Biochemist: A loop serine, within hydrogen-bonding reach of the binder, marks this site on the diacylglycerol acyltransferase/mycolyltransferase Ag85A from Spirochaetales.

The target sequence is: MALIRLDFFSDVLKVDTAVQVIVPQRCERSPSIGQPPYKVLYLLHGLKQNETSYLRNSRIERYVQNLDLVVVMPSVGRSFYTDQKKGYPYFTYLTEELPRLLSTLLPISTQRDDTAIAGLSMGGYGALKAALTNPMQYGYAASMSGALDLVSLANRMKDETLPFPAEFENTFGPLECLADGQDDLFALAAKLGKVRPRLYITCGTEDFLYEDNIHFVKTFGERLDIRYEETAGSHTWAFWDAALPGVLSSMLQ

The starting 66-residue minibinder is: GPITTRSPKSRERAERRERAFAERLAELKALVANGSPREKVQAADDIYYLFVEGLPDPMDAAEDAR

Co-folded model of the target and the binder:
């Protein structure tokens, strides 16, 4: 298994940025690794985090060491994986530039059924947003403790904050325009056609986002292919590390 | 029936976290209202962070380690 740090200039973001990549290696320690091209998992970090966070806080390398799978861990700062209204085009970076670059540098498949995206918290939102916006691009998406009900979150902030956080509006625009828009996962899910990603959603029962996850699952569980799992736990790396094997096994079914 | 499998112990932990969230939010609101200019700016960012990412560790980490 190889670990690669890619440092490159993003034309979309107009900055240097970094990605961590796990690549399968057929060798004495992993003789069952097959031939390329490999399936690819984009594994998205949360708000506090960057491209190194899964490697530093989880056993992701151990979980994937015998899989024919490339794992890609990008960095997007606090952007919510969004083309920010006042900021940078991180959705375009994630869904267009990065896959195009990696398909030229790495032995990855570009087939929909071989392309998966997953993440935690802000990254859970990003994973579902990417797959629900671009169902022809991603065959599988997973969310661990995701911020899945952005309208409810925004309304909670509006009711309790003075002044309302400018960073949220810089990313998503005016609150009154959020519902039914392109950043609302409920709106994206409601308008899906026949081509749909398989969804895996998990959340800890003590997580502050628990009710938001339940709301999404209850709304779409009869209409979309959603596997939902919950266990005792909170918004912590202990929960997210424990959830990664389930994300991987669900992806590979 | 609901799709949740919450136990009584899980509900108790969630309630403790909700109280801690409310207490932290009240502290931050007081800083926005009455703090120095630097404290007001930092507290406003901390409120956004609180709603998006929840309580900062170690409170959550210590509880989950049990």
């Amino acid at each position: 298994m190889a670990l690669i740090r890619l440092d490159f200039f993003s034309d979309v973001l107009k900055v240097d940025t970094a990605v961590q990549v796990i690549v399968p290696q057929r060798c004495e320690r992993s003789p069952s690794i097959g031939q390329p091209p490999y399936k690819v998992l984009y594994l998205l970090h949360g708000l506090k985090q960057n491209e190194t966070s899964y490697l530093r806080n989880s056993r992701i390398e151990r979980y994937v060491q015998n899989l024919d799978l490339v794992v890609v861990m990008p960095s997007v700062g606090r952007s919510f994986y969004t083309d920010q209204k006042k900021g940078y085009p991180y959705f375009t970076y994630l869904t267009e530039e990065l896959p195009r670059l990696l398909s030229t540098l790495l032995p990855i498949s570009t087939q929909r059924d071989d392309t998966a995206i997953a993440g935690l918290s802000m990254g859970g939102y990003g994973a579902l947003k990417a797959a629900l916006t671009n169902p022809m691009q991603y065959g599988y998406a997973a969310s661990m403790s995701g911020a899945l009900d952005l309208v409810s979150l925004a309304n909670r902030m509006k009711d309790e904050t003075l002044p309302f956080p400018a960073e949220f509006e810089n990313t998503f625009g005016p609150l009154e325009c959020l519902a039914d828009g392109q950043d609302d996962l409920f709106a994206l899910a409601a308008k899906l056609g026949k081509v749909r990603p398989r969804l895996y959603i998990t959340c800890g029962t003590e997580d502050f986002l628990y009710e938001d996850n339940i709301h999404f699952v209850k709304t779409f569980g009869e209409r979309l292919d959603i596997r939902y799992e919950e266990t005792a736990g909170s918004h912590t790396w202990a929960f997210w590390d424990a959830a990664l094997p389930g994300v991987l096994s669900s992806m590979l079914q | 029936g609901p799709i949740t499998t919450r136990s009584p112990k899980s509900r108790e932990r969630a309630e403790r976290r909700e109280r801690a969230f409310a207490e932290r939010l009240a502290e931050l609101k007081a800083l926005v209202a009455n703090g120095s200019p630097r404290e007001k700016v930092q507290a406003a960012d901390d409120i956004y962070y609180l709603f998006v990412e929840g309580l900062p560790d170690p409170m959550d980490a210590a509880e989950d380690a049990r």

Structural biologist: Every structure and outcome we discuss is a computational prediction, and none comes from an assay.

Biochemist: The first step combines R6P, R17A and D45S. The binder's Arg6 touches target Thr205 and Tyr210 and pairs with Glu211, Arg17 rests on target Glu206, and Asp45 pairs with target Arg78. What happens to binding?

Structural biologist: It likely drops sharply, and the binder has no reliable placement. Losing two salt bridges could explain that, though the mutations can't be judged separately.

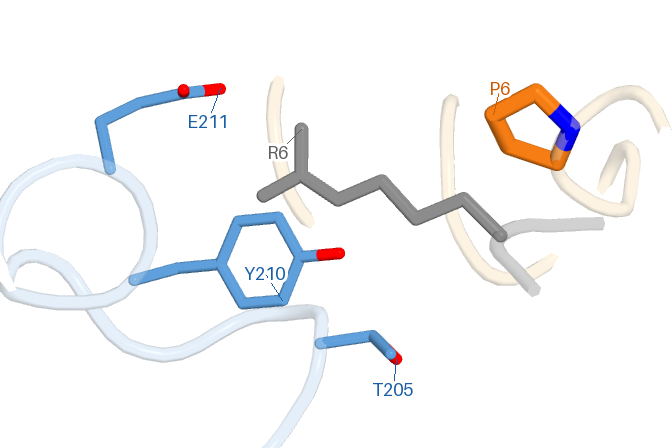
R6P overlaid on the earlier pose, with the old side chain gray, the new one orange, and target Thr205, Tyr210 and Glu211 blue. Dashes in these pictures mark polar contacts in a single prediction; a bond that most other predictions lack is treated as absent in the text.

Biochemist: Back on the starting binder, Phe51 lies against target Arg156, Met157 and Glu160, and Asp64 hydrogen-bonds to target Thr236. Does the variant with F51I and D64S lose affinity?

Structural biologist: Yes, predicted affinity is lost. The pose is uncertain, so I can only suggest that the shorter side chains reach their partners less well.

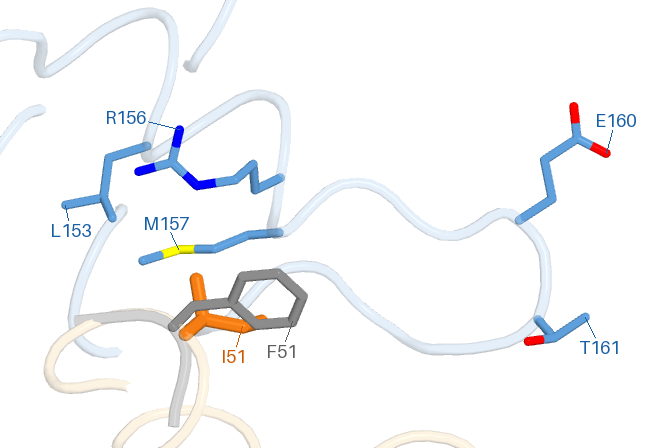
F51I beside target Arg156, Met157 and Glu160.

Biochemist: Next come T4G, D57E and D60I. The binder's Thr4 hydrogen-bonds to target Tyr210 and Glu230. In its third helix, Asp57 has no steady partner and Asp60 grazes target Ser234 and Thr236. Do these sacrifice binding strength?

Structural biologist: No, predicted strength improves, and this becomes the working design. Glu57 and Ile60 both meet target Thr236, and Glu57 hydrogen-bonds to the target's Trp237 backbone. That grip may outweigh the hydrogen bonds lost at binder positions 4 and 5.

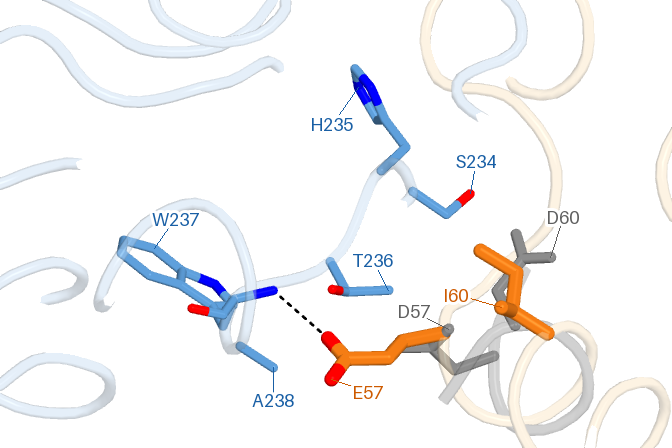
D60I and D57E near target Ser234, His235, Thr236 and Trp237.

Biochemist: Now take R13N, R17E and V52K. The binder's Arg13 and Arg17 both touch target Glu206, Arg13 through a salt bridge, while Val52 nestles against target Leu47, Phe80 and Met157. What happens to binding?

Structural biologist: It likely falls far below the working design's, with no dependable pose. Plausibly, Glu17 repels the target's glutamate and Lys52 puts a charge in a greasy patch.

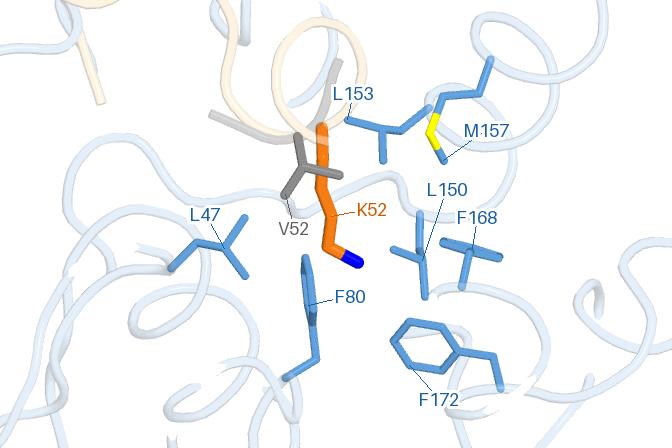
V52K overlaid on the earlier pose, among target Leu47, Phe80 and Met157.

Biochemist: The binder's Ser10 hydrogen-bonds to target Thr205 and Glu206, and Val52 sits in that patch. Does the variant with S10K and V52I lose affinity?

Structural biologist: Yes, modelled affinity falls. Lys10 touches target Glu206 and Ala232 without those hydrogen bonds, and Ile52 trades target Met157 for Leu153. Either the missing bonds or the added bulk could be responsible.

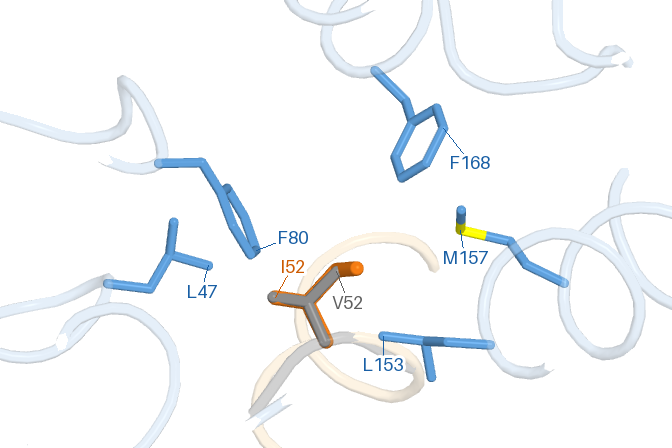
V52I among target Leu47, Phe80, Leu153 and Met157.

Biochemist: The binder's Ile3 lies on target Ile214, Lys218 and Tyr228, Arg17 meets target Glu206 and hydrogen-bonds to Ser234, and Leu50 skims target Phe208. Do I3M, R17T and L50V together sacrifice binding strength?

Structural biologist: Yes, computed strength is sacrificed. Met3 keeps a similar seat and Val50 stays marginal, but Thr17 scarcely reaches target Glu206 and loses the hydrogen bond. Threonine may be too short, though its effect isn't isolated.

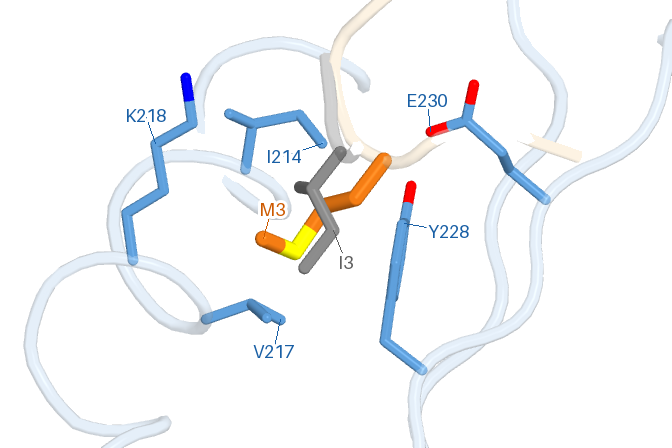
I3M beside target Ile214, Val217, Lys218 and Tyr228.

Biochemist: The next step pairs T5E with Y49V. The binder's Thr5 only brushes target Tyr210 and Glu230, whereas Tyr49 contacts target Leu47 and Lys48 and hydrogen-bonds to Arg78. What happens to binding?

Structural biologist: It likely goes up a great deal, and both mutations join the working design. Glu5 stays peripheral, Val49 touches only target Leu47, and the binder's Glu53 now rests against target His235. Removing the ring might let the second helix settle better, but the contacts don't readily explain so large a gain.

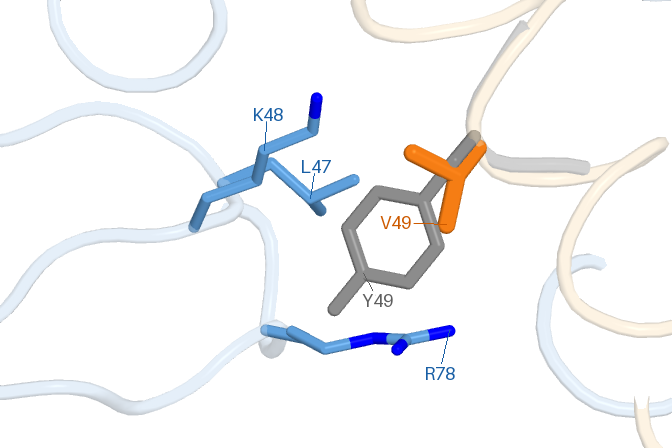
Y49V beside target Leu47, Lys48 and Arg78.

Biochemist: The binder's Arg6 and Asp45 still form salt bridges with target Glu211 and Arg78, respectively. Does the variant with R6M and D45E lose affinity?

Structural biologist: Yes, it is predicted to. Met6 still lies on target Thr205 and Tyr210 but lacks the salt bridge and arginine's hydrogen bond to the Thr205 backbone. Glu45 finds no lasting partner. This suggests that charge pairs matter here, and that keeping a charge needn't preserve its geometry.

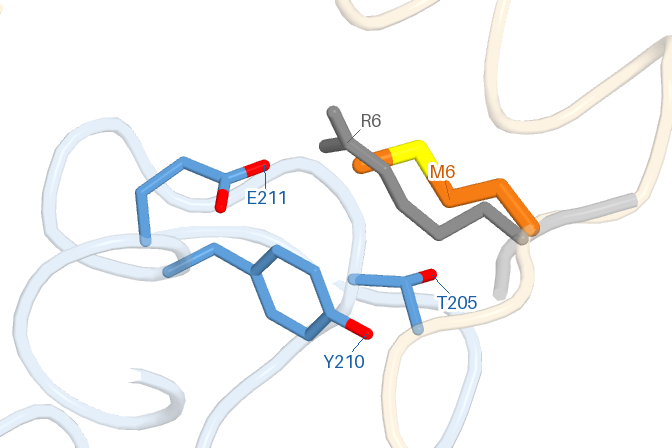
R6M beside target Thr205, Tyr210 and Glu211.

Biochemist: The binder's Ile3 now rests on target Val217, Lys218 and Tyr228. Does I3L sacrifice binding strength?

Structural biologist: No, predicted strength is roughly preserved. Leucine covers the same target residues plus Ile214, so either branched hydrophobic side chain seems to fit. The working design keeps Ile3.

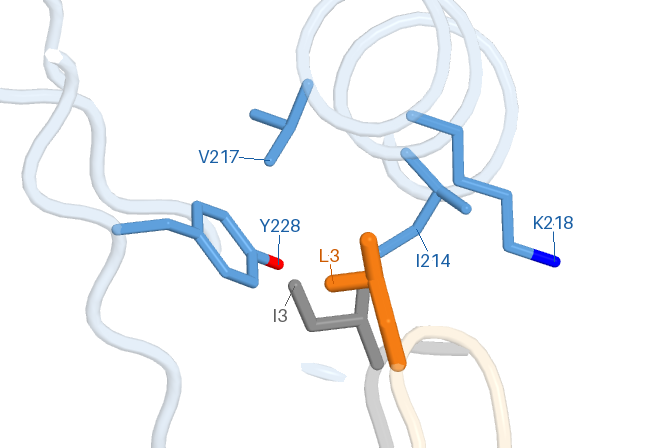
I3L against target Ile214, Val217, Lys218 and Tyr228.

Biochemist: The binder's Gly4 hardly meets the target, while Phe51 covers target Arg156, Met157, Glu160 and Thr161. What happens to binding with G4D and F51W?

Structural biologist: It likely goes down. Asp4 adds little, and Trp51 hydrogen-bonds to target Thr161, but the binder's Leu25 and Tyr48 lose touch with target Glu160 and Met157, respectively. The larger ring may crowd its neighbours, though Asp4 could contribute.

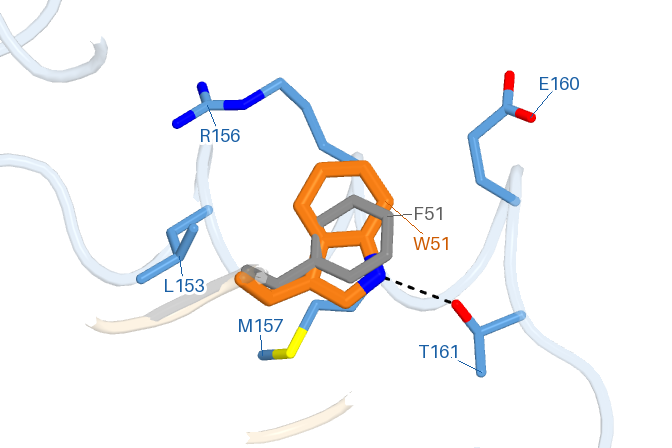
F51W beside target Arg156, Met157, Glu160 and Thr161.

Biochemist: The binder's Val52 touches target Leu47 and Phe80. Does the V52T variant lose affinity?

Structural biologist: No, computed affinity is about the same. Thr52 retains only the Phe80 contact, but its valine-like shape probably suffices. Val52 stays.

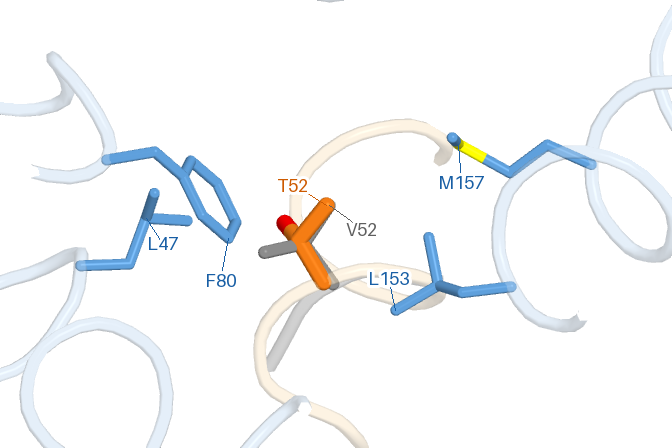
V52T near target Leu47 and Phe80.

Biochemist: In the current working design, Arg17 only grazes target Glu206 and Ser234. Does R17K sacrifice binding strength?

Structural biologist: No, modelled strength improves, and Lys17 is carried forward. It lies against both residues and forms a salt bridge with Glu206, which the binder's Ala14 now touches too. Lysine's shorter reach seems to place the positive charge better.

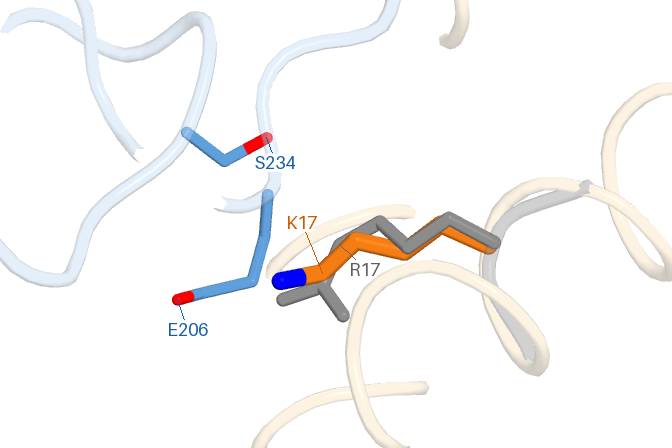
R17K beside target Glu206 and Ser234.

Biochemist: Return to the binder's Phe51, spread over target Arg156, Met157, Glu160 and Thr161. What happens to binding in the F51L variant?

Structural biologist: It likely stays put, and Phe51 is retained. Leu51 touches only Met157, and the binder's Lys29 loses its salt bridge to target Glu160. New contacts elsewhere, including Lys29 against target Leu162, may compensate.

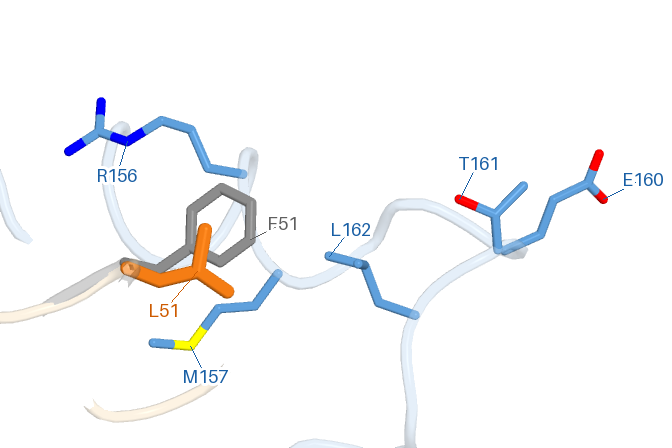
F51L near target Met157, Glu160 and Leu162.

Biochemist: The binder's Leu50 makes only glancing contact with target Phe208. Does the L50F variant lose affinity?

Structural biologist: Yes, the predicted loss is large. Phe50 still hardly touches Phe208, while binder residues Ile3, Ala14 and Glu53 each lose a contact. The local contacts don't explain it; perhaps the ring disturbs how the binder's own helices fit together.

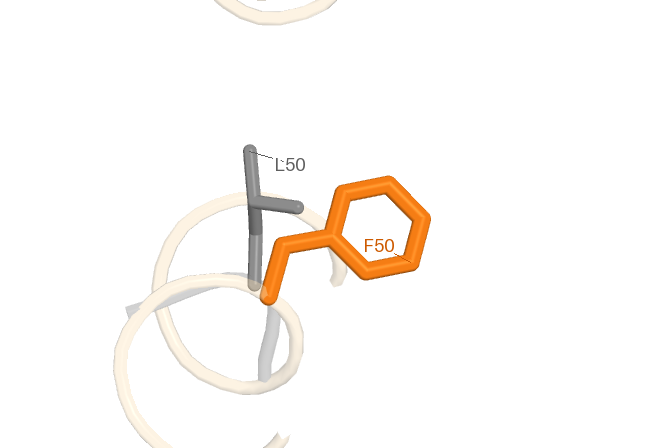
L50F, with no target residue close enough to be drawn.

Biochemist: The binder's Phe51 has both Arg156 and Glu160 among its target partners, alongside Met157. Does F51R sacrifice binding strength?

Structural biologist: Yes, much of the predicted strength goes, and no trustworthy pose emerges. Despite the nearby glutamate, a charged side chain probably suits the methionine poorly and may repel the target's arginine.

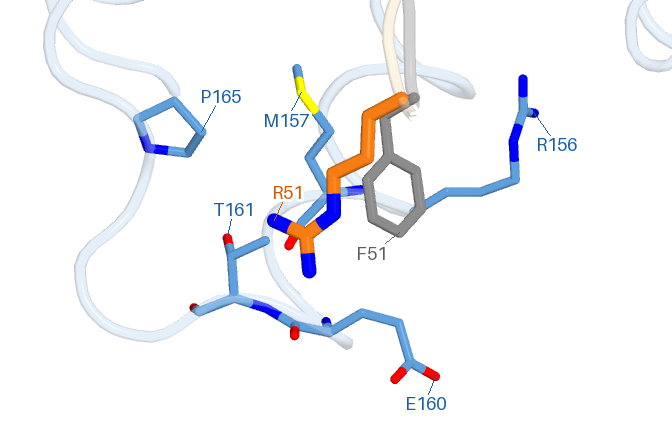
F51R overlaid on the earlier pose, near target Arg156, Met157 and Glu160.

Biochemist: Now combine F51L, at that same patch, with E53I. The binder's Glu53 touches target Leu47 and Lys48 and hydrogen-bonds to His235 and that loop serine, Ser121. What happens to binding?

Structural biologist: It likely goes down steeply. Leu51 again touches only target Met157, and Ile53 only target His235, with both hydrogen bonds gone. Since F51L alone is about neutral, losing the glutamate is the probable cause.

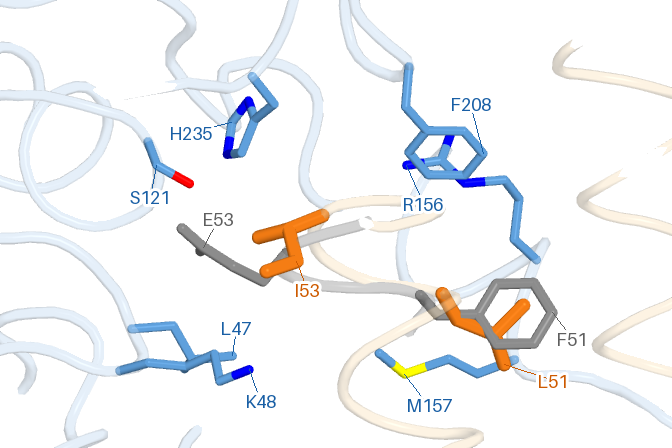
E53I and F51L with target Leu47, Lys48, Ser121, Met157 and His235.

Biochemist: Which design comes out best overall?

Structural biologist: The working design with T4G, T5E, R17K, Y49V, D57E and D60I. It is predicted to bind far better than the start, with a confidently modelled interface.

Its sequence is: GPIGERSPKSRERAERKERAFAERLAELKALVANGSPREKVQAADDIYVLFVEGLPEPMIAAEDAR

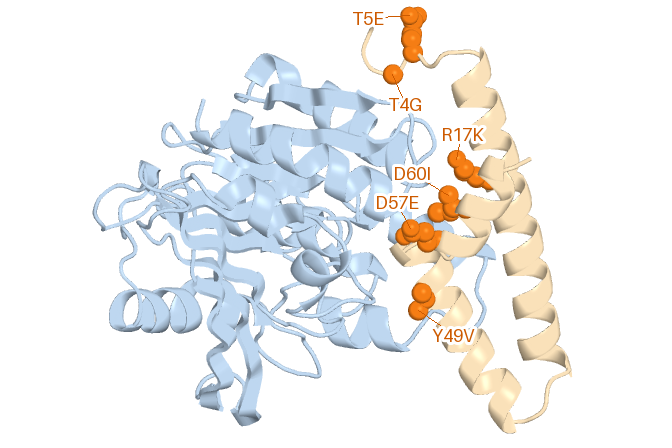
The whole final complex, with the target pale blue, the binder pale orange, and side chains that differ from the start as orange spheres.

Biochemist: So what does this target want from a binder?

Structural biologist: From the binder's opening loop and first helix, the predictions favor isoleucine or leucine at 3, Arg6 paired with target Glu211, and Ser10, Arg13 and Lys17 gathered around target Glu206.

On the second helix, they favor Glu53 for hydrogen bonds to target Ser121 and His235, phenylalanine or leucine at 51 against target Met157, and compact valine or threonine at 52 against target Phe80. Asp45 pairs with target Arg78, and Tyr48 supplies broad packing, though it is never varied. Val49 is favored together with Glu5, and Glu57 and Ile60, both on target Thr236, together with Gly4.

They disfavor arginine at 51, phenylalanine at 50 and a nonpolar replacement for Glu53. With less certainty, because those mutations come in combinations, they also argue against tryptophan or isoleucine at 51, lysine at 52, and stripping away the partners of target Glu206 and Glu211.